Engineer: The target is RNA polymerase sigma-70 factor from Alistipes.

Target sequence: MTKKSAQIAFDDVLRQVTEGNEEAFQQLYLHYHDRLFQFARMYLHQQQAAEDVVADLFFQLWKSRGMLGGIENFNAYIYRAVRNSCTNYLLSGYRNRMSGFTQVQLQVSIDPTVPADEAVDFQLLNSALTDAVEQLPERCRIIFKLAKEDGMSHREIAAALDISPSTVEGQLAIAMRRLKAAAAP

Starting minibinder: MSRRSRRRRYSFEEFAWTMRTALDVGLSVDDVLRRSSGAIASNNLTPDELGRLMKIVEDLERARRAAR

Modelled complex:
Amino acid sequence: MTKKSAQIAFDDVLRQVTEGNEEAFQQLYLHYHDRLFQFARMYLHQQQAAEDVVADLFFQLWKSRGMLGGIENFNAYIYRAVRNSCTNYLLSGYRNRMSGFTQVQLQVSIDPTVPADEAVDFQLLNSALTDAVEQLPERCRIIFKLAKEDGMSHREIAAALDISPSTVEGQLAIAMRRLKAAAAP
Amino acid sequence: MSRRSRRRRYSFEEFAWTMRTALDVGLSVDDVLRRSSGAIASNNLTPDELGRLMKIVEDLERARRAAR
Repeated sequence: MTKKSAQIAFDDVLRQVTEGNEEAFQQLYLHYHDRLFQFARMYLHQQQAAEDVVADLFFQLWKSRGMLGGIENFNAYIYRAVRNSCTNYLLSGYRNRMSGFTQVQLQVSIDPTVPADEAVDFQLLNSALTDAVEQLPERCRIIFKLAKEDGMSHREIAAALDISPSTVEGQLAIAMRRLKAAAAP
Repeated sequence: MSRRSRRRRYSFEEFAWTMRTALDVGLSVDDVLRRSSGAIASNNLTPDELGRLMKIVEDLERARRAAR
């Protein structure tokens, strides 16, 4: 019972699942279910939410079973998939609370490769905002940082820089308009 | 066979700054969360870090709604 022998047996189970073998899928489920549930509970406080996320994951795995054979590290893949599902569940809940009547949508990401492109949207947003701050005129940038990063009131900034509060507000408005334009979709 | 990570990792502070700044300049919570979710999911934030990040977003949106 070496690690190599266990890996070969596990690869055979995955191959049978890709071929539609329901008994092999049951073996996969029994192997992972409790482990994934306990992992999901680290993110989701409600037991029912963790159960729902894991159940939907297995439903999606079965539906997309033809793609499982291309996965090089299934253990890493399935734990990442559960984590992504938990994150999406939480983010959908926050969106629902913020937008009122928005329906909660639970999604499971099933991808045979590591999802390298999922961070691109954030990288573009972060870079756009960071670059826009660096391109602000010096006084405008200083006022922006004092107000938004250091939490100073407009009156405190005005006093510290020996300028009027209306100048602080005007410079901040310019900074916010430029940053909004840089972050636009 | 070269294995290269092209994924940039972001700290909790970088997430907090970027998401707060985007909300401050007027992007919707829905847009900010949509554009951030992939990176949040892939950056191995602890459950506590994720919870704190989402509370920042909720508090800022609540403040924005109260100011209307």

Analyst: All structures and outcomes here are computed rather than measured, with each effect drawn from comparing predicted interfaces.

Engineer: What do phenylalanine in place of the binder's Ala22 and glycine in place of Arg34 do to binding?

Analyst: Predicted binding becomes far weaker. Ala22, in helix 1, rests against target Leu125, while Arg34, in helix 2, only grazes target Arg95. The mutant cannot be placed reliably, so crowding by the large ring is only a guess.

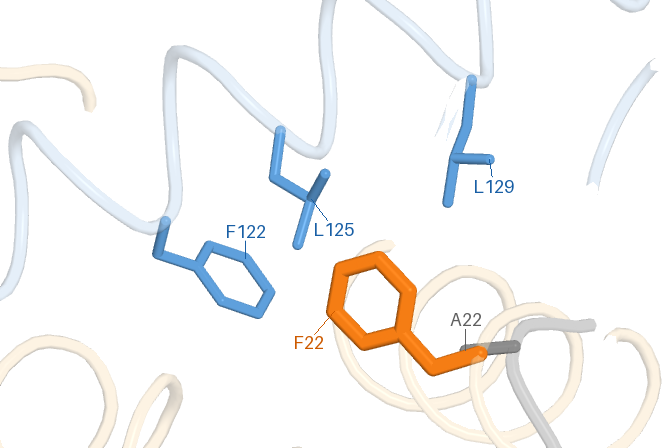
Phenylalanine in place of Ala22, with the old side chain gray, the new one orange, and target Phe122, Leu125 and Leu129 blue. These views use one predicted model apiece and draw its polar contacts as dashes; the discussion ignores those that don't recur across predictions.

Engineer: Is the mutant with glutamine in place of Trp17 and leucine in place of Ser36 worse than the running best?

Analyst: Yes, it is predicted to be worse. Trp17, in helix 1, covers target Leu129, Thr130 and Val133 and hydrogen-bonds to Glu149. Glutamine merely brushes Glu149, probably lacking the breadth for that patch. Binder Leu36 also makes less contact with target Phe122 than serine does.

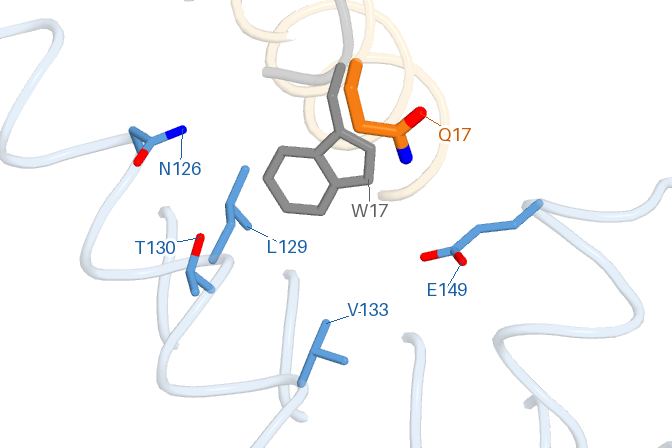
Glutamine in place of Trp17, with target Leu129, Thr130, Val133 and Glu149.

Engineer: Methionine in place of Val25 and glutamine in place of Glu61: keep or toss?

Analyst: Toss; modelled binding worsens. In helix 1, methionine retains valine's contacts with target Met176 and Leu179 but loses Lys180. In helix 3, Gln61 adds a hydrogen bond to target Met98's backbone, apparently too little to offset packing lost at binder Ala22 and Ala41.

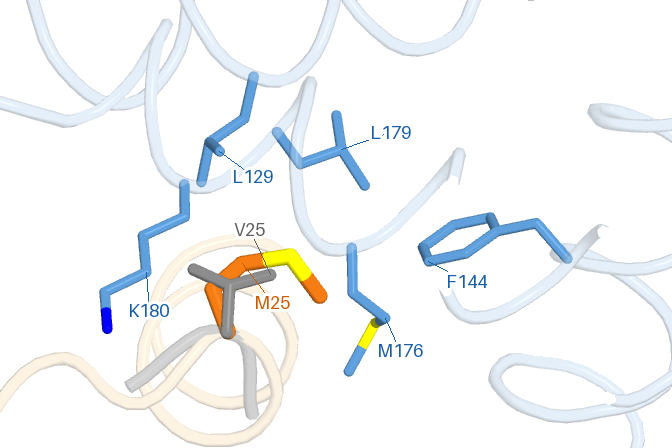
Methionine in place of Val25, with target Met176, Leu179 and Lys180.

Engineer: Is binding gained or reduced with asparagine in place of Tyr10 and histidine in place of Arg35?

Analyst: Reduced, in the prediction, and the pose shifts. Loop position 10 lets go of target Phe122, Gln123 and Asn126. In helix 2, histidine still meets target Leu125 but lacks arginine's hydrogen bonds to the Phe122 and Ala183 backbones. Either loss could matter.

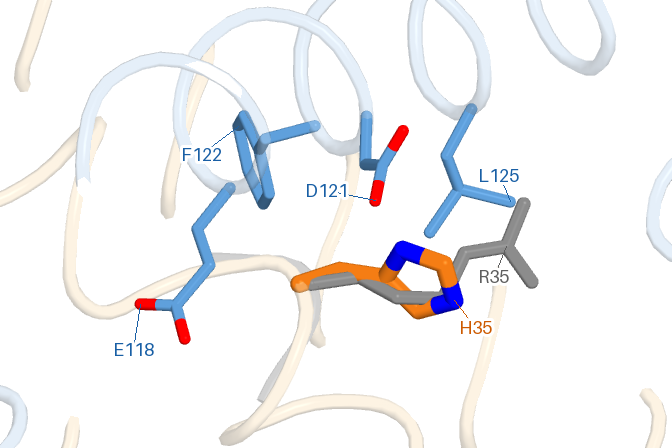
Histidine in place of Arg35, with target Asp121, Phe122 and Leu125, the old binder overlaid on the new pose.

Engineer: Tell me if methionine in place of Leu33 and alanine in place of Leu60 compromise binding.

Analyst: They don't; they strengthen predicted binding, and this becomes the running best. The binder shifts, and position 33 in helix 2 trades target Arg95 for Met42, plausibly a better partner for a nonpolar side chain. Position 60, in helix 3, has no lasting contact either way, but the two replacements' effects cannot be separated.

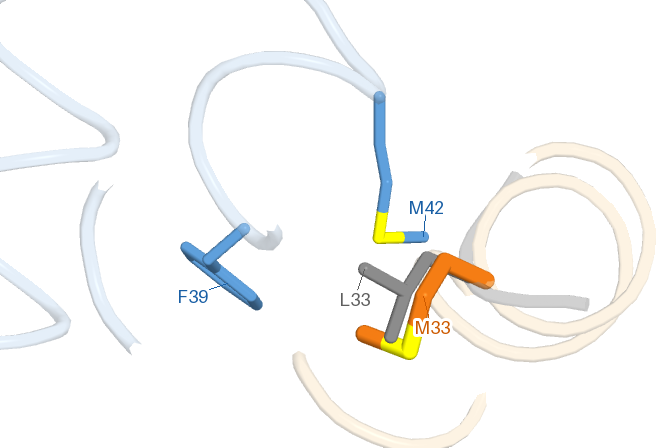
Methionine in place of Leu33, binders overlaid, with target Phe39 and Met42.

Engineer: What follows from aspartate in place of Phe15 and phenylalanine in place of Glu61?

Analyst: Computed binding becomes far weaker. Position 15, in helix 1, still meets target Phe122, but a charge probably suits that ring poorly. The pose moves, and binder Tyr10 and Ala22 lose their packing. Neither residue at 61 holds a contact.

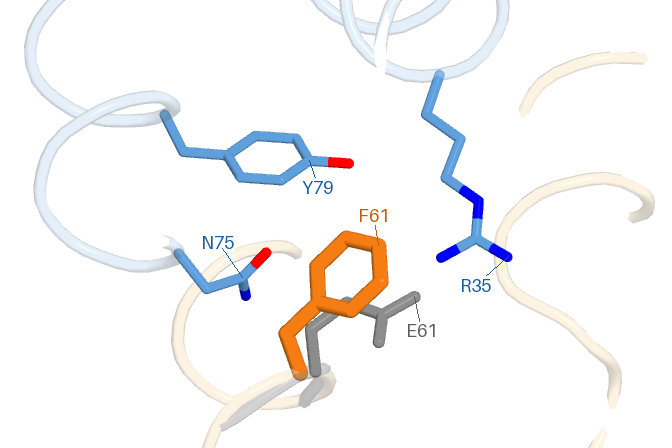
Phenylalanine in place of Glu61, binders overlaid, with target Arg35, Asn75 and Tyr79.

Engineer: Is the mutant with glycine in place of Arg7 and proline in place of Tyr10 a poorer binder?

Analyst: No, it is predicted to be comparable, so the running best stays. Loop position 7 has no stable contact before or after. Proline loses target Gln123 but keeps Phe122. In the shifted pose, new packing on target Phe39 and Tyr79 may balance the losses.

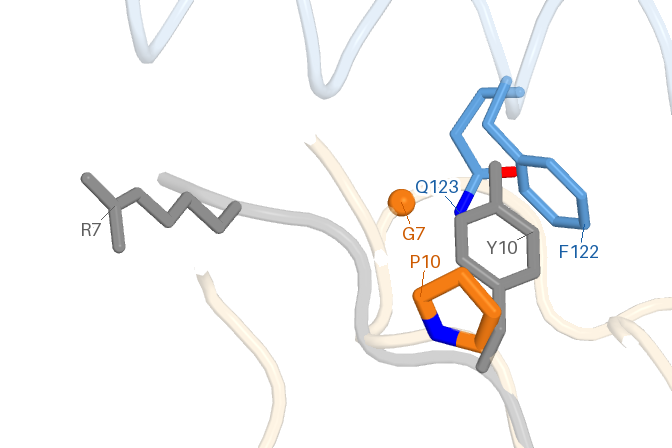
Proline in place of Tyr10 and glycine in place of Arg7, binders overlaid, with target Phe122 and Gln123.

Engineer: Proline in place of Ala39 and aspartate in place of Glu61: keep or toss?

Analyst: Toss; expected binding worsens greatly. Position 39 keeps target Phe122 but loses Ala119, while 61 stays unengaged. Proline lacks a backbone amide hydrogen and may distort helix 2, which would fit the altered pose and binder Arg35's lost backbone bond to target Phe122.

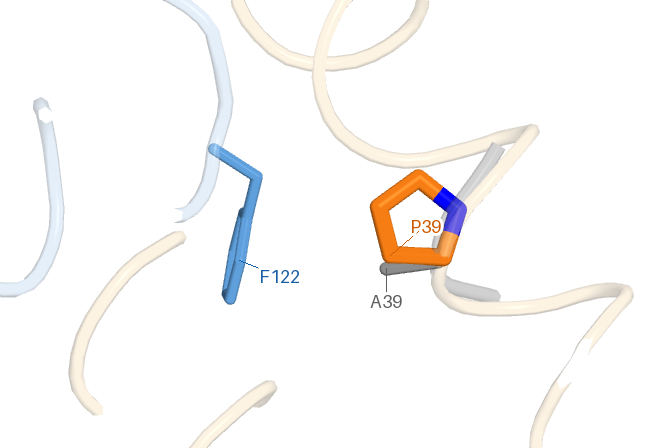
Proline in place of Ala39, binders overlaid, with target Phe122.

Engineer: Is binding gained or reduced with aspartate in place of Ser37 and tryptophan in place of Ser42?

Analyst: Sharply reduced, as modelled. In helix 2, Ser42 hydrogen-bonds to target Glu118, and tryptophan gives up that contact. Position 37 moves from grazing target Tyr43 to setting a negative charge beside that same glutamate, which probably repels it.

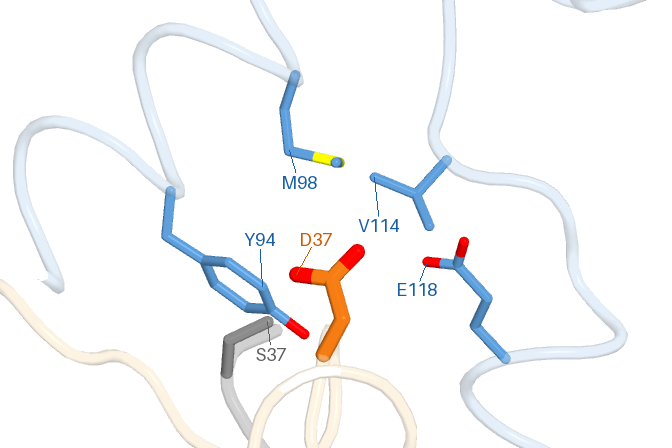
Aspartate in place of Ser37, binders overlaid, with target Val114 and Glu118.

Engineer: Tell me if phenylalanine in place of Tyr10 and tyrosine in place of Ala16 compromise binding.

Analyst: No, predicted binding is about the same, and the running best stands. Despite a shifted pose, phenylalanine lies against target Phe122 and Gln123 as tyrosine does, suggesting the hydroxyl is dispensable. Position 16, in helix 1, remains without a firm contact.

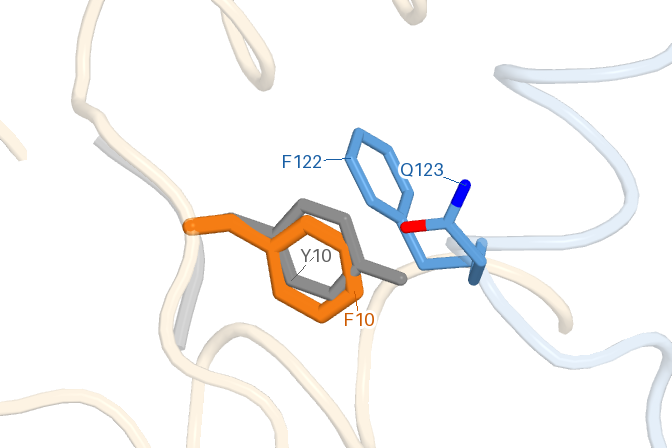
Phenylalanine in place of Tyr10, binders overlaid, with target Phe122 and Gln123.

Engineer: What consequence do tyrosine in place of Met1 and leucine in place of Arg8 have?

Analyst: Predicted binding becomes stronger, and both join the running best. Neither original loop residue holds the target; Tyr1 doesn't either, and Leu8 only skims target Ala119. The benefit may be indirect: the pose adjusts, and binder Ser5 and Arg7 gain backbone hydrogen bonds to target Gln123.

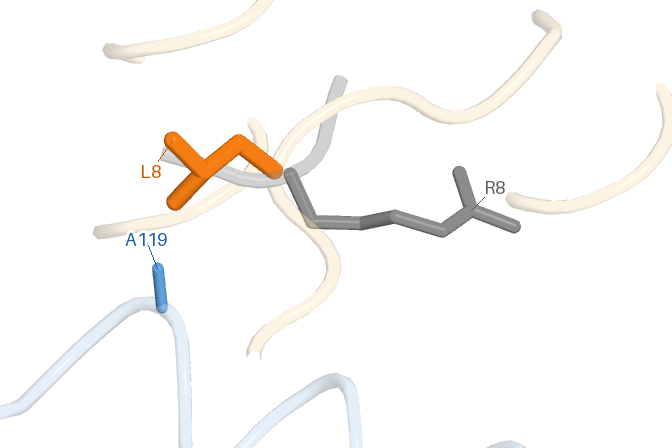
Leucine in place of Arg8, binders overlaid, with target Ala119.

Engineer: Is the mutant with glycine in place of Arg7 and arginine in place of Ala41 worse than the running best?

Analyst: Yes, computed binding is worse. Binder positions 5 and 7 lose their bonds to target Gln123. In helix 2, Ala41 has a backbone hydrogen bond to target Asn75 and touches Tyr79; arginine instead reaches Asn84, Asn88 and Glu118 in a changed pose. Even its salt bridge to that glutamate apparently cannot compensate.

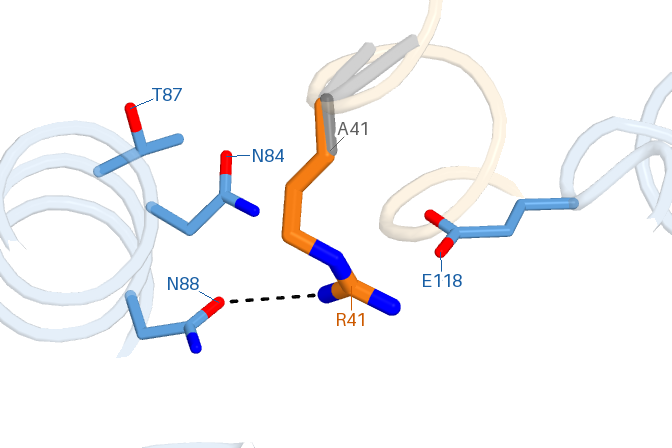
Arginine in place of Ala41, binders overlaid, with target Asn84, Asn88 and Glu118.

Engineer: Valine in place of Arg9 and leucine in place of Phe15: keep or toss?

Analyst: Either; modelled binding is essentially unaffected, so the running best is retained. Valine removes a positive loop charge near target Lys3. Leucine preserves the contact with target Phe122, which, given the aspartate result, suggests that nonpolar character matters more here than a ring.

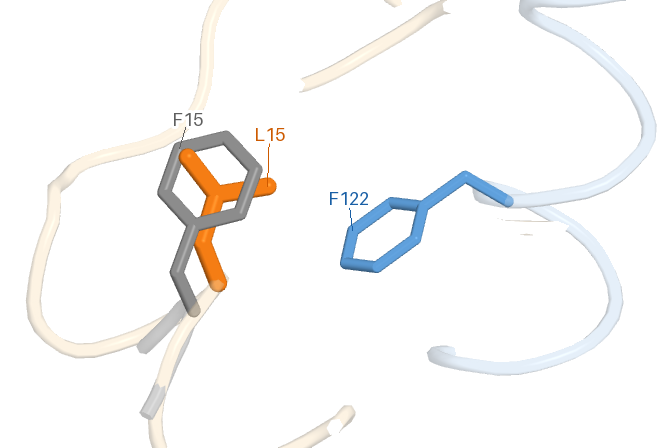
Leucine in place of Phe15, with target Phe122.

Engineer: Is binding gained or reduced with methionine in place of Ala41 and serine in place of Leu45?

Analyst: Greatly reduced, by prediction. The binder repositions, and residue 41 leaves target Asn75 and Tyr79 for Val114. Loop residue 45 loses its faint contacts with target Arg35 and Tyr79. As with arginine, a long side chain may not fit where Ala41 sits.

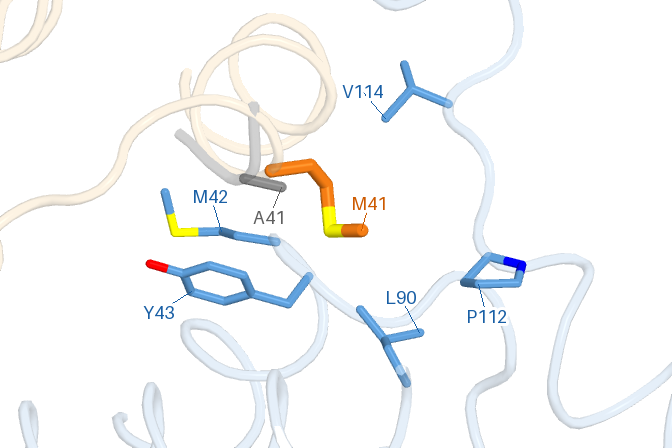
Methionine in place of Ala41, binders overlaid, with target Pro112 and Val114.

Engineer: Tell me if leucine in place of Ala22 and phenylalanine in place of Arg34 compromise binding.

Analyst: Yes, predicted binding suffers badly. Leucine adds target Leu129 to Leu125, and phenylalanine settles against target Arg83, which arginine only brushes. However, binder Arg7, Thr18 and Leu27 each lose an interaction. Bulk at 22 may push neighbors away, though both mutants enlarging it also remove Arg34.

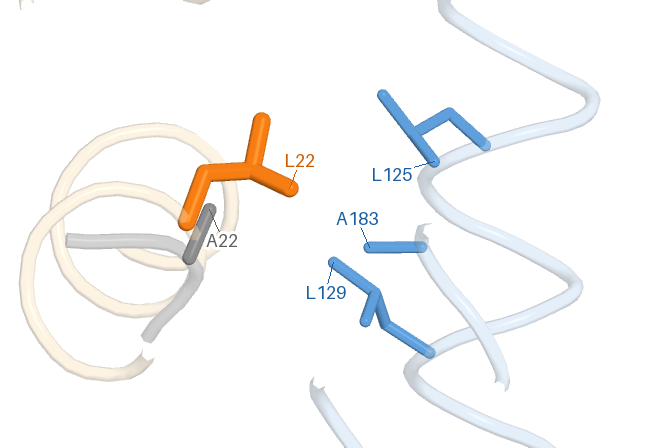
Leucine in place of Ala22, with target Leu125, Leu129 and Ala183.

Engineer: Which design is best overall?

Analyst: The one carrying Tyr1, Leu8, Met33 and Ala60. It is predicted to bind far better than the start, with a confidently modelled interface.

Final sequence: YSRRSRRLRYSFEEFAWTMRTALDVGLSVDDVMRRSSGAIASNNLTPDELGRLMKIVEDAERARRAAR

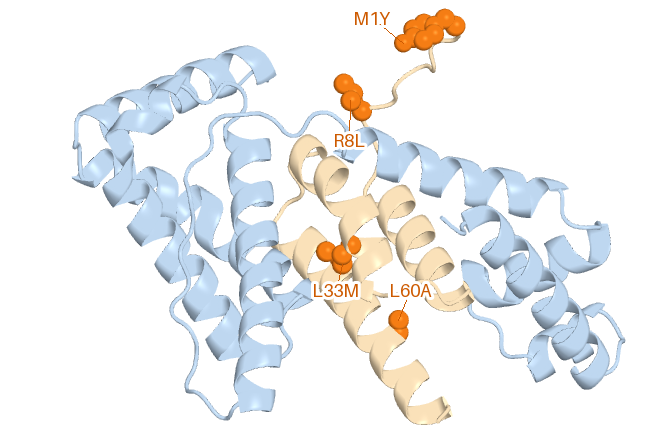
The final complex, with the target pale blue, the binder pale orange and side chains that differ from the start as orange spheres.

Engineer: What does this target want from a binder?

Analyst: The predictions favor nonpolar coverage from helix 1: phenylalanine or leucine at 15 against target Phe122, broad Trp17 over target Leu129 and Val133, and compact Val25 by target Met176 and Leu179. In helix 2, they favor Met33 against target Met42 and Tyr43, and Arg35 bonding to the target's backbone. The binder's opening loop adds backbone hydrogen bonds to target Gln123.

They disfavor bulk at binder positions 22 and 41, aspartate at 15 or 37, proline at 39 and tryptophan at 42. Because the replacements come in pairs, each single-position preference remains an inference.